Interviewer: The target is a LuxR C-terminal-related transcriptional regulator from Actinomycetes, possibly just one domain of it: MLDALLSNIRKPPSALLDNLSAQDLQLWTLLATGMETGDIAHRMLVSERTAKRMVAALLHKLGVSNRIAAAALAGRYRLLDDVAEPGRIS

The starting design is this nanobody: EVQLVESGGGLVQAGGSLRLSCAASGSDIIFSNSRWYRQAPGKQRELVASIDIIDRTKYVDSVKGRFTISRDNAENTLYLQMNSLKPEDTAVYYCWDRNFRSGRKDYWGQGTQVTVSS

How does it sit?

Designer: All structures and binding effects here are computed, not measured. Numbering runs sequentially along each chain, without an antibody scheme. In CDR1, Phe31 rests on target Ala22 and Leu25, while Asn33 and Arg35 meet target Asp81. In CDR2, Ile53 touches target Gln26, and Ile54 lies against Gln26, Thr29 and Leu30. In CDR3, Phe100 nestles among target Leu17, Arg78 and Leu79.

Interviewer: Does I53L improve complementarity with the target?

Designer: Yes, predicted binding improves, making this the best design so far. Ile53 leaned on target Gln26, whereas Leu53 grazes Leu25, Gln26, Thr29 and Leu79. Binder Phe31 also gains contact with target Ser21, and binder Arg104 with target Tyr77. Leucine branches farther from the backbone, which may let its neighbours settle better.

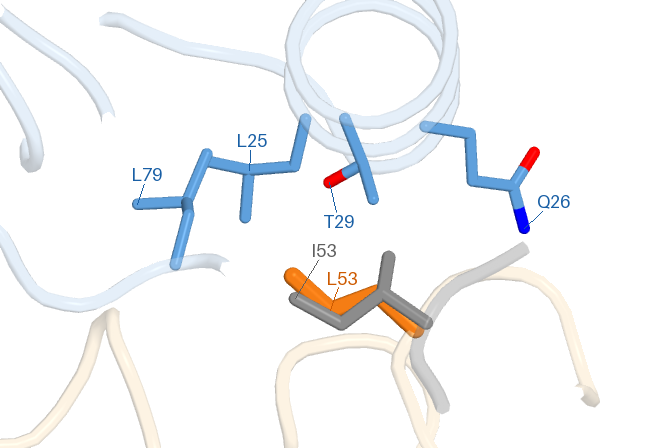
I53L beside target Leu25, Gln26, Thr29 and Leu79, with the old side chain gray, the new one orange and target residues blue. In every panel, a dashed line is a polar contact in that particular model; some don't hold up in repeat predictions, and the text doesn't count them.

Interviewer: Does N33R enhance affinity over the best design so far?

Designer: No, predicted affinity is comparable, so Asn33 stays. It hydrogen-bonds to the backbone of target Leu79 and touches Asp81. Arginine keeps that, adding a bond to Arg78's backbone, contact with Leu80 and a salt bridge with Asp81. The cost of pinning down a long, flexible side chain may offset the gains.

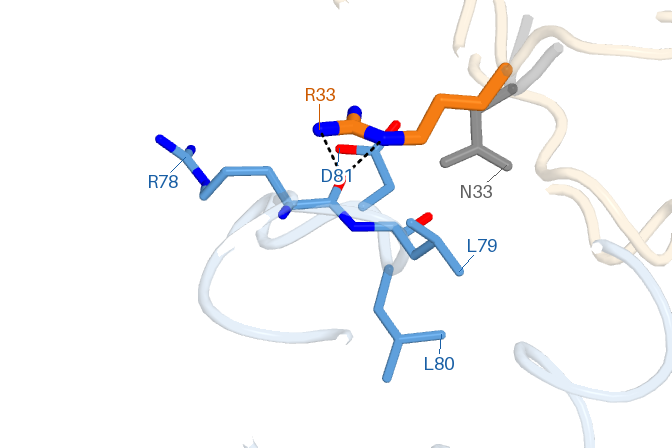
N33R with target Arg78, Leu79, Leu80 and Asp81.

Interviewer: Which binds more tightly, the I54E variant or the best design so far?

Designer: The existing design, by a wide predicted margin. Ile54 covers target Gln26, Thr29 and Leu30, and its backbone bonds to Arg43. With glutamate, no reliable complex emerges. Burying a charge against that partly greasy helix face is probably too costly, even with an arginine nearby.

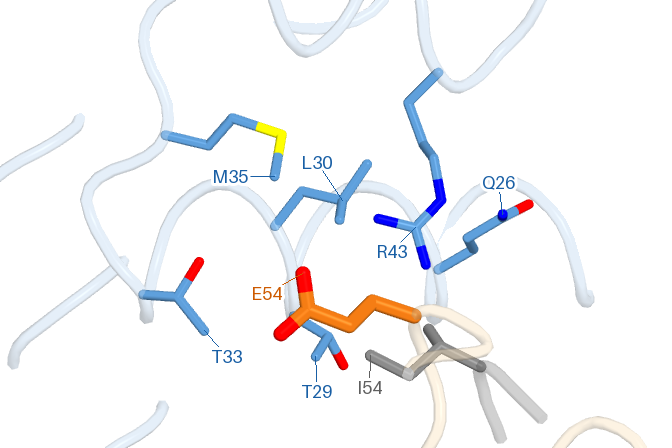
I54E with target Gln26, Thr29, Leu30 and Arg43.

Interviewer: Does L53P make this a better binder?

Designer: No, a far worse one in the prediction. Leucine's light touch on target Leu25, Gln26, Thr29 and Leu79 gives way to an uncertain placement of the whole nanobody. Proline restricts the backbone and lacks an amide hydrogen, so it may distort CDR2.

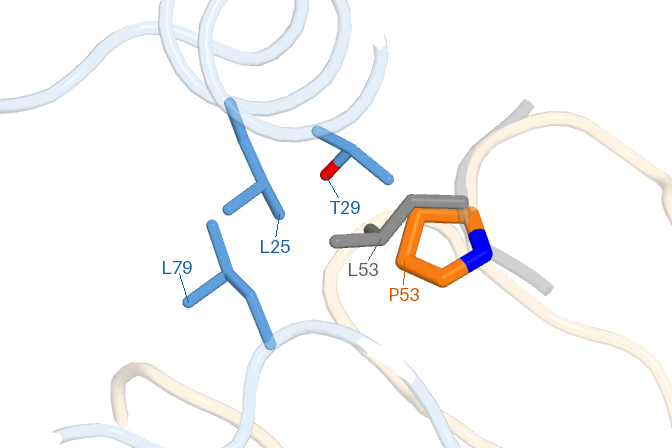
L53P with target Leu25, Thr29 and Leu79.

Interviewer: Does D106E improve the fit?

Designer: Yes, modelled binding improves, and this becomes the best design so far, carrying I53L too. Neither acid at this CDR3 position steadily touches the target, but binder Arg98 gains a hydrogen bond to the backbone of target Arg78. The effect looks indirect, with the longer glutamate perhaps helping arrange the loop.

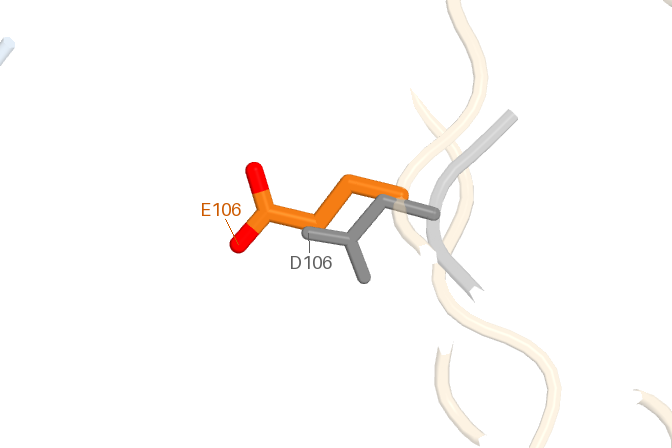
D106E, with no target residue near enough to draw.

Interviewer: Does the L53F variant show enhanced affinity?

Designer: No, predicted affinity is greatly diminished. In the best design so far, Leu53 packs against target Leu79, but phenylalanine yields no trustworthy pose. The ring is hydrophobic too, so the likely trouble is its bulk and rigidity.

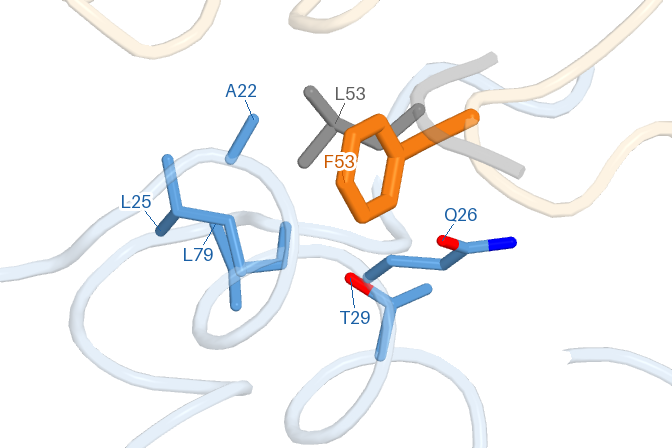
L53F with target Ala22, Leu25, Gln26, Thr29 and Leu79.

Interviewer: Compare a design combining R35K, S50G and R104K with the best so far. Which binds more tightly?

Designer: The best design so far is predicted to. Binder residue 35 moves its salt bridge from target Asp81 to Asp82, and Gly50 loses serine's faint contact with Asp81. Arg104 bonded to target Ser14 and the Pro12 backbone and touched Leu17 and Tyr77. Lysine keeps only Tyr77 and bonds to Arg76's backbone instead. Preserving charge doesn't preserve geometry, though no single mutation can be blamed.

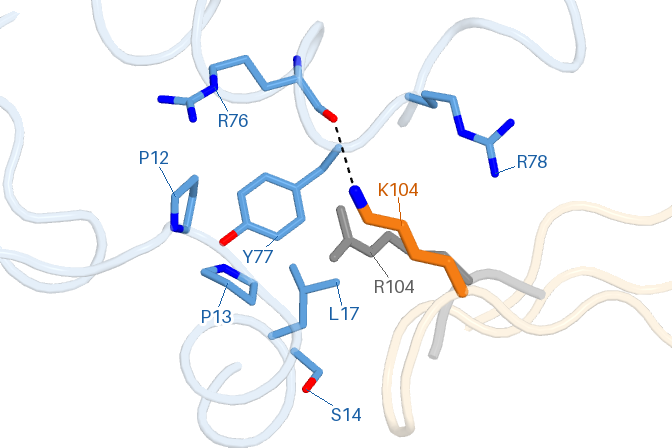
R104K with target Pro12, Ser14, Leu17, Arg76 and Tyr77.

Interviewer: Do R56L, K58Y and F100M together make a better binder?

Designer: No, a much worse one is expected, with no dependable pose. Binder Arg56 only brushed target Thr33 and Leu80, Lys58 bonded to the backbone of target Val83, and Phe100 sat against target Leu17, Arg78 and Leu79. Losing the ring could matter, as could removing positive charge near the target's acidic loop. This design can't separate them.

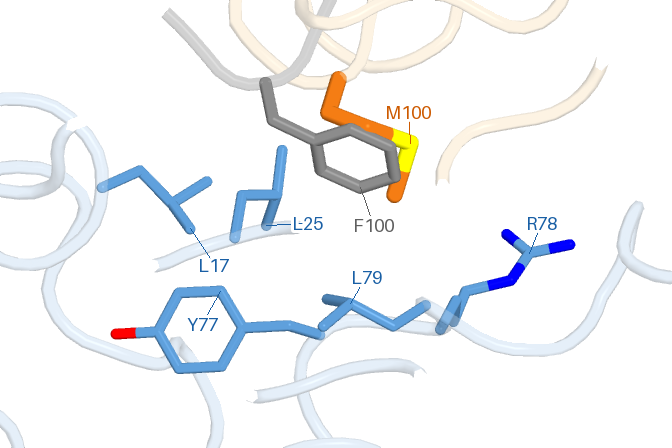
F100M with target Leu17, Leu25, Tyr77, Arg78 and Leu79.

Interviewer: Does F100H alone improve complementarity?

Designer: No, computed binding worsens. Histidine keeps the contact with target Leu79 but loses Leu17 and Arg78. A smaller, more polar ring seems to fill this largely hydrophobic spot less well.

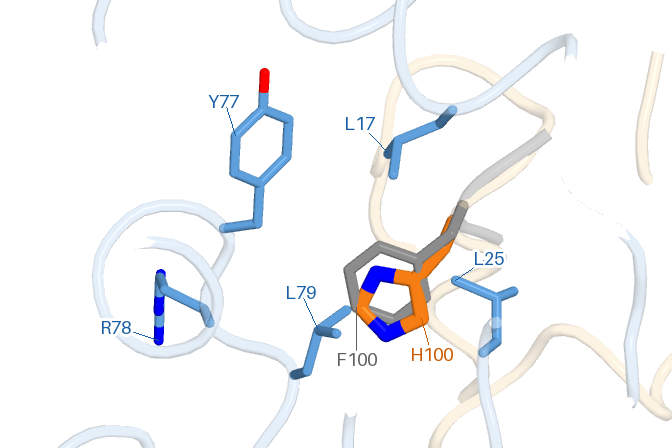
F100H with target Leu17, Leu25, Tyr77, Arg78 and Leu79.

Interviewer: Does I54F enhance affinity?

Designer: No, predicted affinity is diminished, and the nanobody shifts. Phe54 leaves target Gln26, Leu30 and Arg43, lying instead against Leu25, Trp28, Thr29, Ala74, Tyr77 and Arg78. Binder Asp52 gains a salt bridge with target Arg78, but binder Phe31 leaves target Ala22, and framework Leu47 leaves target Val83. The ring apparently finds room at the expense of the original arrangement.

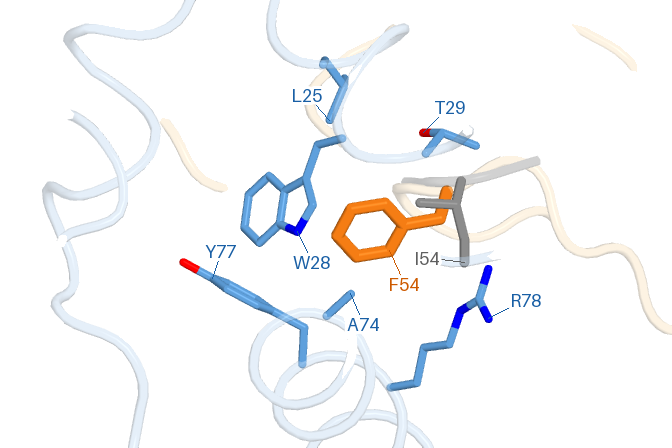
I54F with target Leu25, Trp28, Thr29, Ala74, Tyr77 and Arg78, the old binder overlaid on the new pose.

Interviewer: Take N33R again, now with Glu106 present. Does the variant or the best design so far bind more tightly?

Designer: The best design so far, by a large computed margin. Arg33 trades asparagine's contacts with target Leu79 and Asp81 for a bond to Arg78's backbone and a salt bridge with Asp82. Meanwhile, binder Arg98 loses the bond to that backbone that came with D106E. The arginines may compete, which would explain why a previously neutral mutation now hurts.

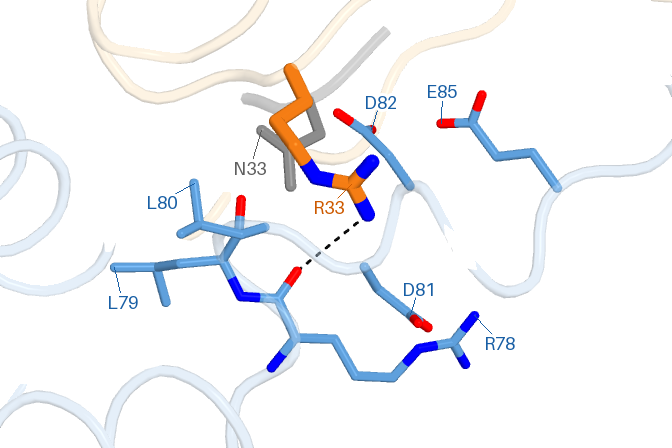
N33R with target Arg78, Leu79, Asp81 and Asp82.

Interviewer: Does F100Y make it a better binder?

Designer: No, a worse one is predicted. Tyrosine bonds to the backbones of target Tyr77 and Arg78 and packs against Leu25, Tyr77 and Leu79, but gives up Leu17. Binder Arg104 also leaves target Leu17 and approaches the like-charged Arg78. As with histidine, a more polar ring loses Leu17, suggesting that covering it is worth more than extra hydrogen bonds.

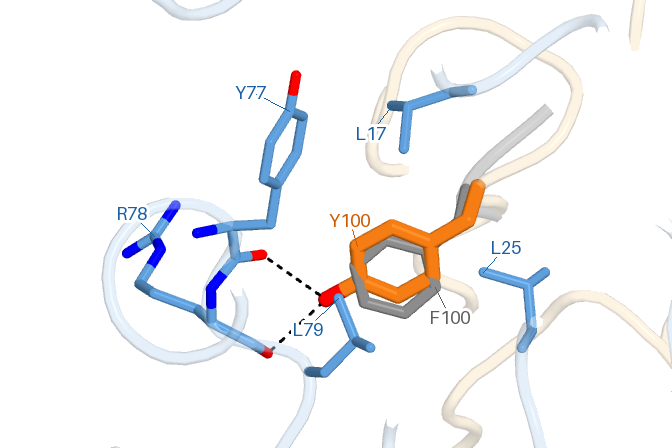
F100Y with target Leu17, Leu25, Tyr77, Arg78 and Leu79.

Interviewer: Do N33E, L53V and K58R together improve the interface?

Designer: No, predicted binding worsens sharply, and no convincing complex forms. Binder Asn33 and Leu53 both engaged target Leu79, and Lys58 held the backbone of target Val83. Glu33 would bring negative charge near target Asp81, and valine may be too short to reach Leu79, but neither explanation is tested separately.

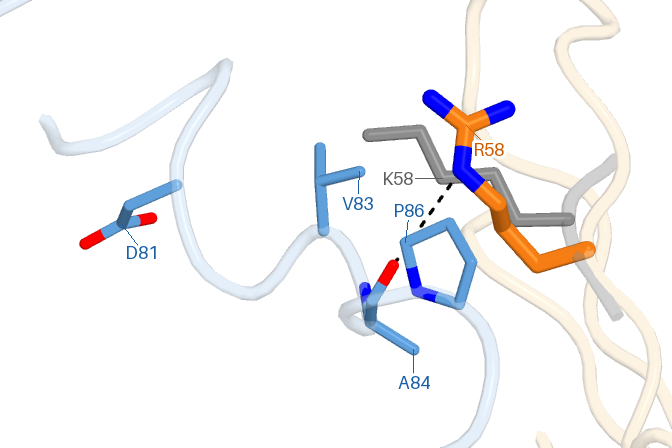
K58R with target Asp81, Val83, Ala84 and Pro86.

Interviewer: Does the L53Y variant show higher affinity?

Designer: No, far lower in the model. Leucine's packing against target Leu79 is replaced by no credible pose at all. This echoes phenylalanine and suggests that the space beside target Leu25 and Thr29 can't take an aromatic ring.

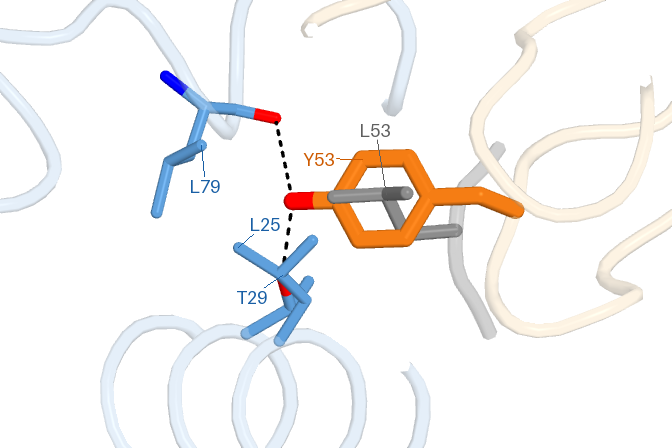
L53Y with target Leu25, Thr29 and Leu79.

Interviewer: Between F31L and the best design so far, which binds more tightly?

Designer: The best design so far is predicted to, by a long way. Phe31 rests on target Ala22 and Leu25, whereas leucine finds no lasting contact. The nanobody shifts, binder Asn33 loses target Leu79 and Asp81, and binder Arg35 loses its salt bridge. The ring probably anchors CDR1, keeping those polar partners aligned.

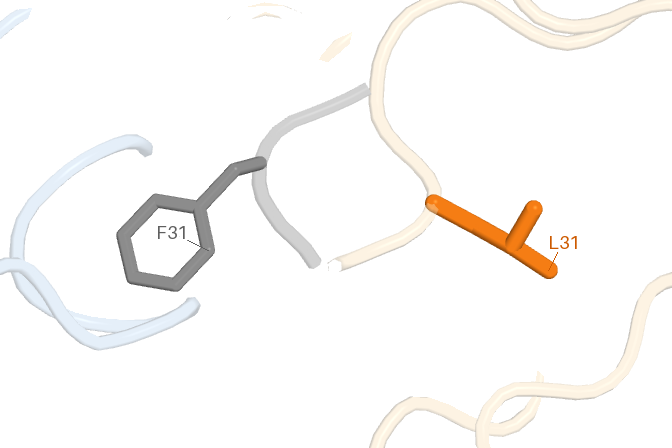
F31L, with the old binder overlaid on the new pose and no target residue near enough to draw.

Interviewer: Do N33I, R56T and S102G together make a better binder?

Designer: Yes, they are predicted to, and all are kept. Ile33 still touches target Asp81, though it loses the bond to Leu79's backbone. Thr56 drops arginine's marginal contacts. Ser102 had no steady partner, but Gly102 bonds through its backbone to target Asp18, perhaps thanks to glycine's flexibility. Binder Ser50 and Lys58 gain hydrogen bonds to target Asp81, while binder Arg104 leaves target Leu17 and nears Arg78. The credit belongs to the combination.

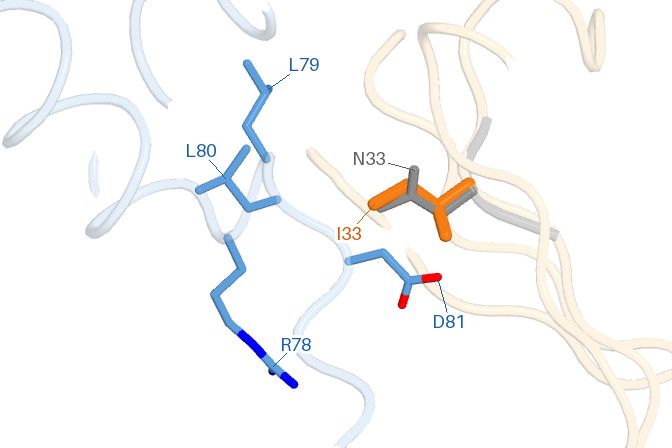
N33I with target Arg78, Leu79, Leu80 and Asp81.

Interviewer: Which design is best overall?

Designer: That one, carrying N33I, I53L, R56T, S102G and D106E: EVQLVESGGGLVQAGGSLRLSCAASGSDIIFSISRWYRQAPGKQRELVASIDLIDTTKYVDSVKGRFTISRDNAENTLYLQMNSLKPEDTAVYYCWDRNFRGGRKEYWGQGTQVTVSS

It is predicted to bind far better than the start, with a confidently modelled interface. Binder Glu106 now forms a salt bridge with target Arg78, and binder Arg35 pairs with target Asp81 and Asp82.

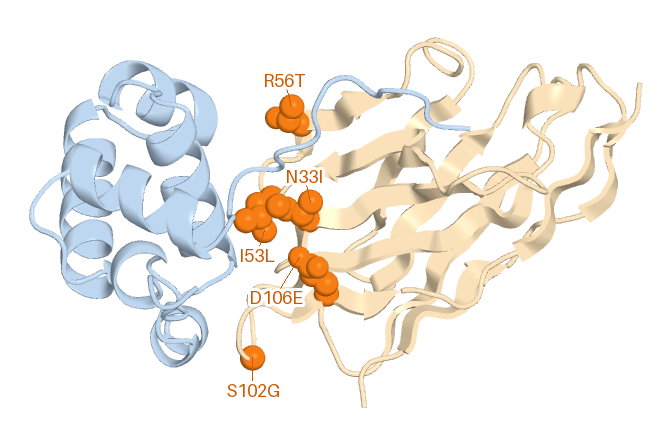
The final complex, with the target pale blue, the binder pale orange and side chains that differ from the start as orange spheres.

Interviewer: So what does this target want from a binder?

Designer: The predictions favor closely fitted hydrophobic side chains bordered by polar contacts. They favor phenylalanine at binder position 31, over target Ala22 and Leu25, and at 100, among target Leu17, Arg78 and Leu79. In CDR2, they favor Leu53 against target Leu79, and Ile54 on target Gln26, Thr29 and Leu30.

Around that core, the best model has binder Arg35, Ser50 and Lys58 meeting the target's acidic loop at Asp81, with binder Arg98 and Glu106 engaging target Arg78. Ile33, Thr56 and Gly102 are supported only as a group.

The predictions argue against proline or aromatic rings at 53, glutamate or phenylalanine at 54, leucine at 31, polar rings at 100, and arginine at 33 alongside Glu106. New hydrogen bonds and salt bridges don't appear to pay when they displace contacts that hold the nanobody in place.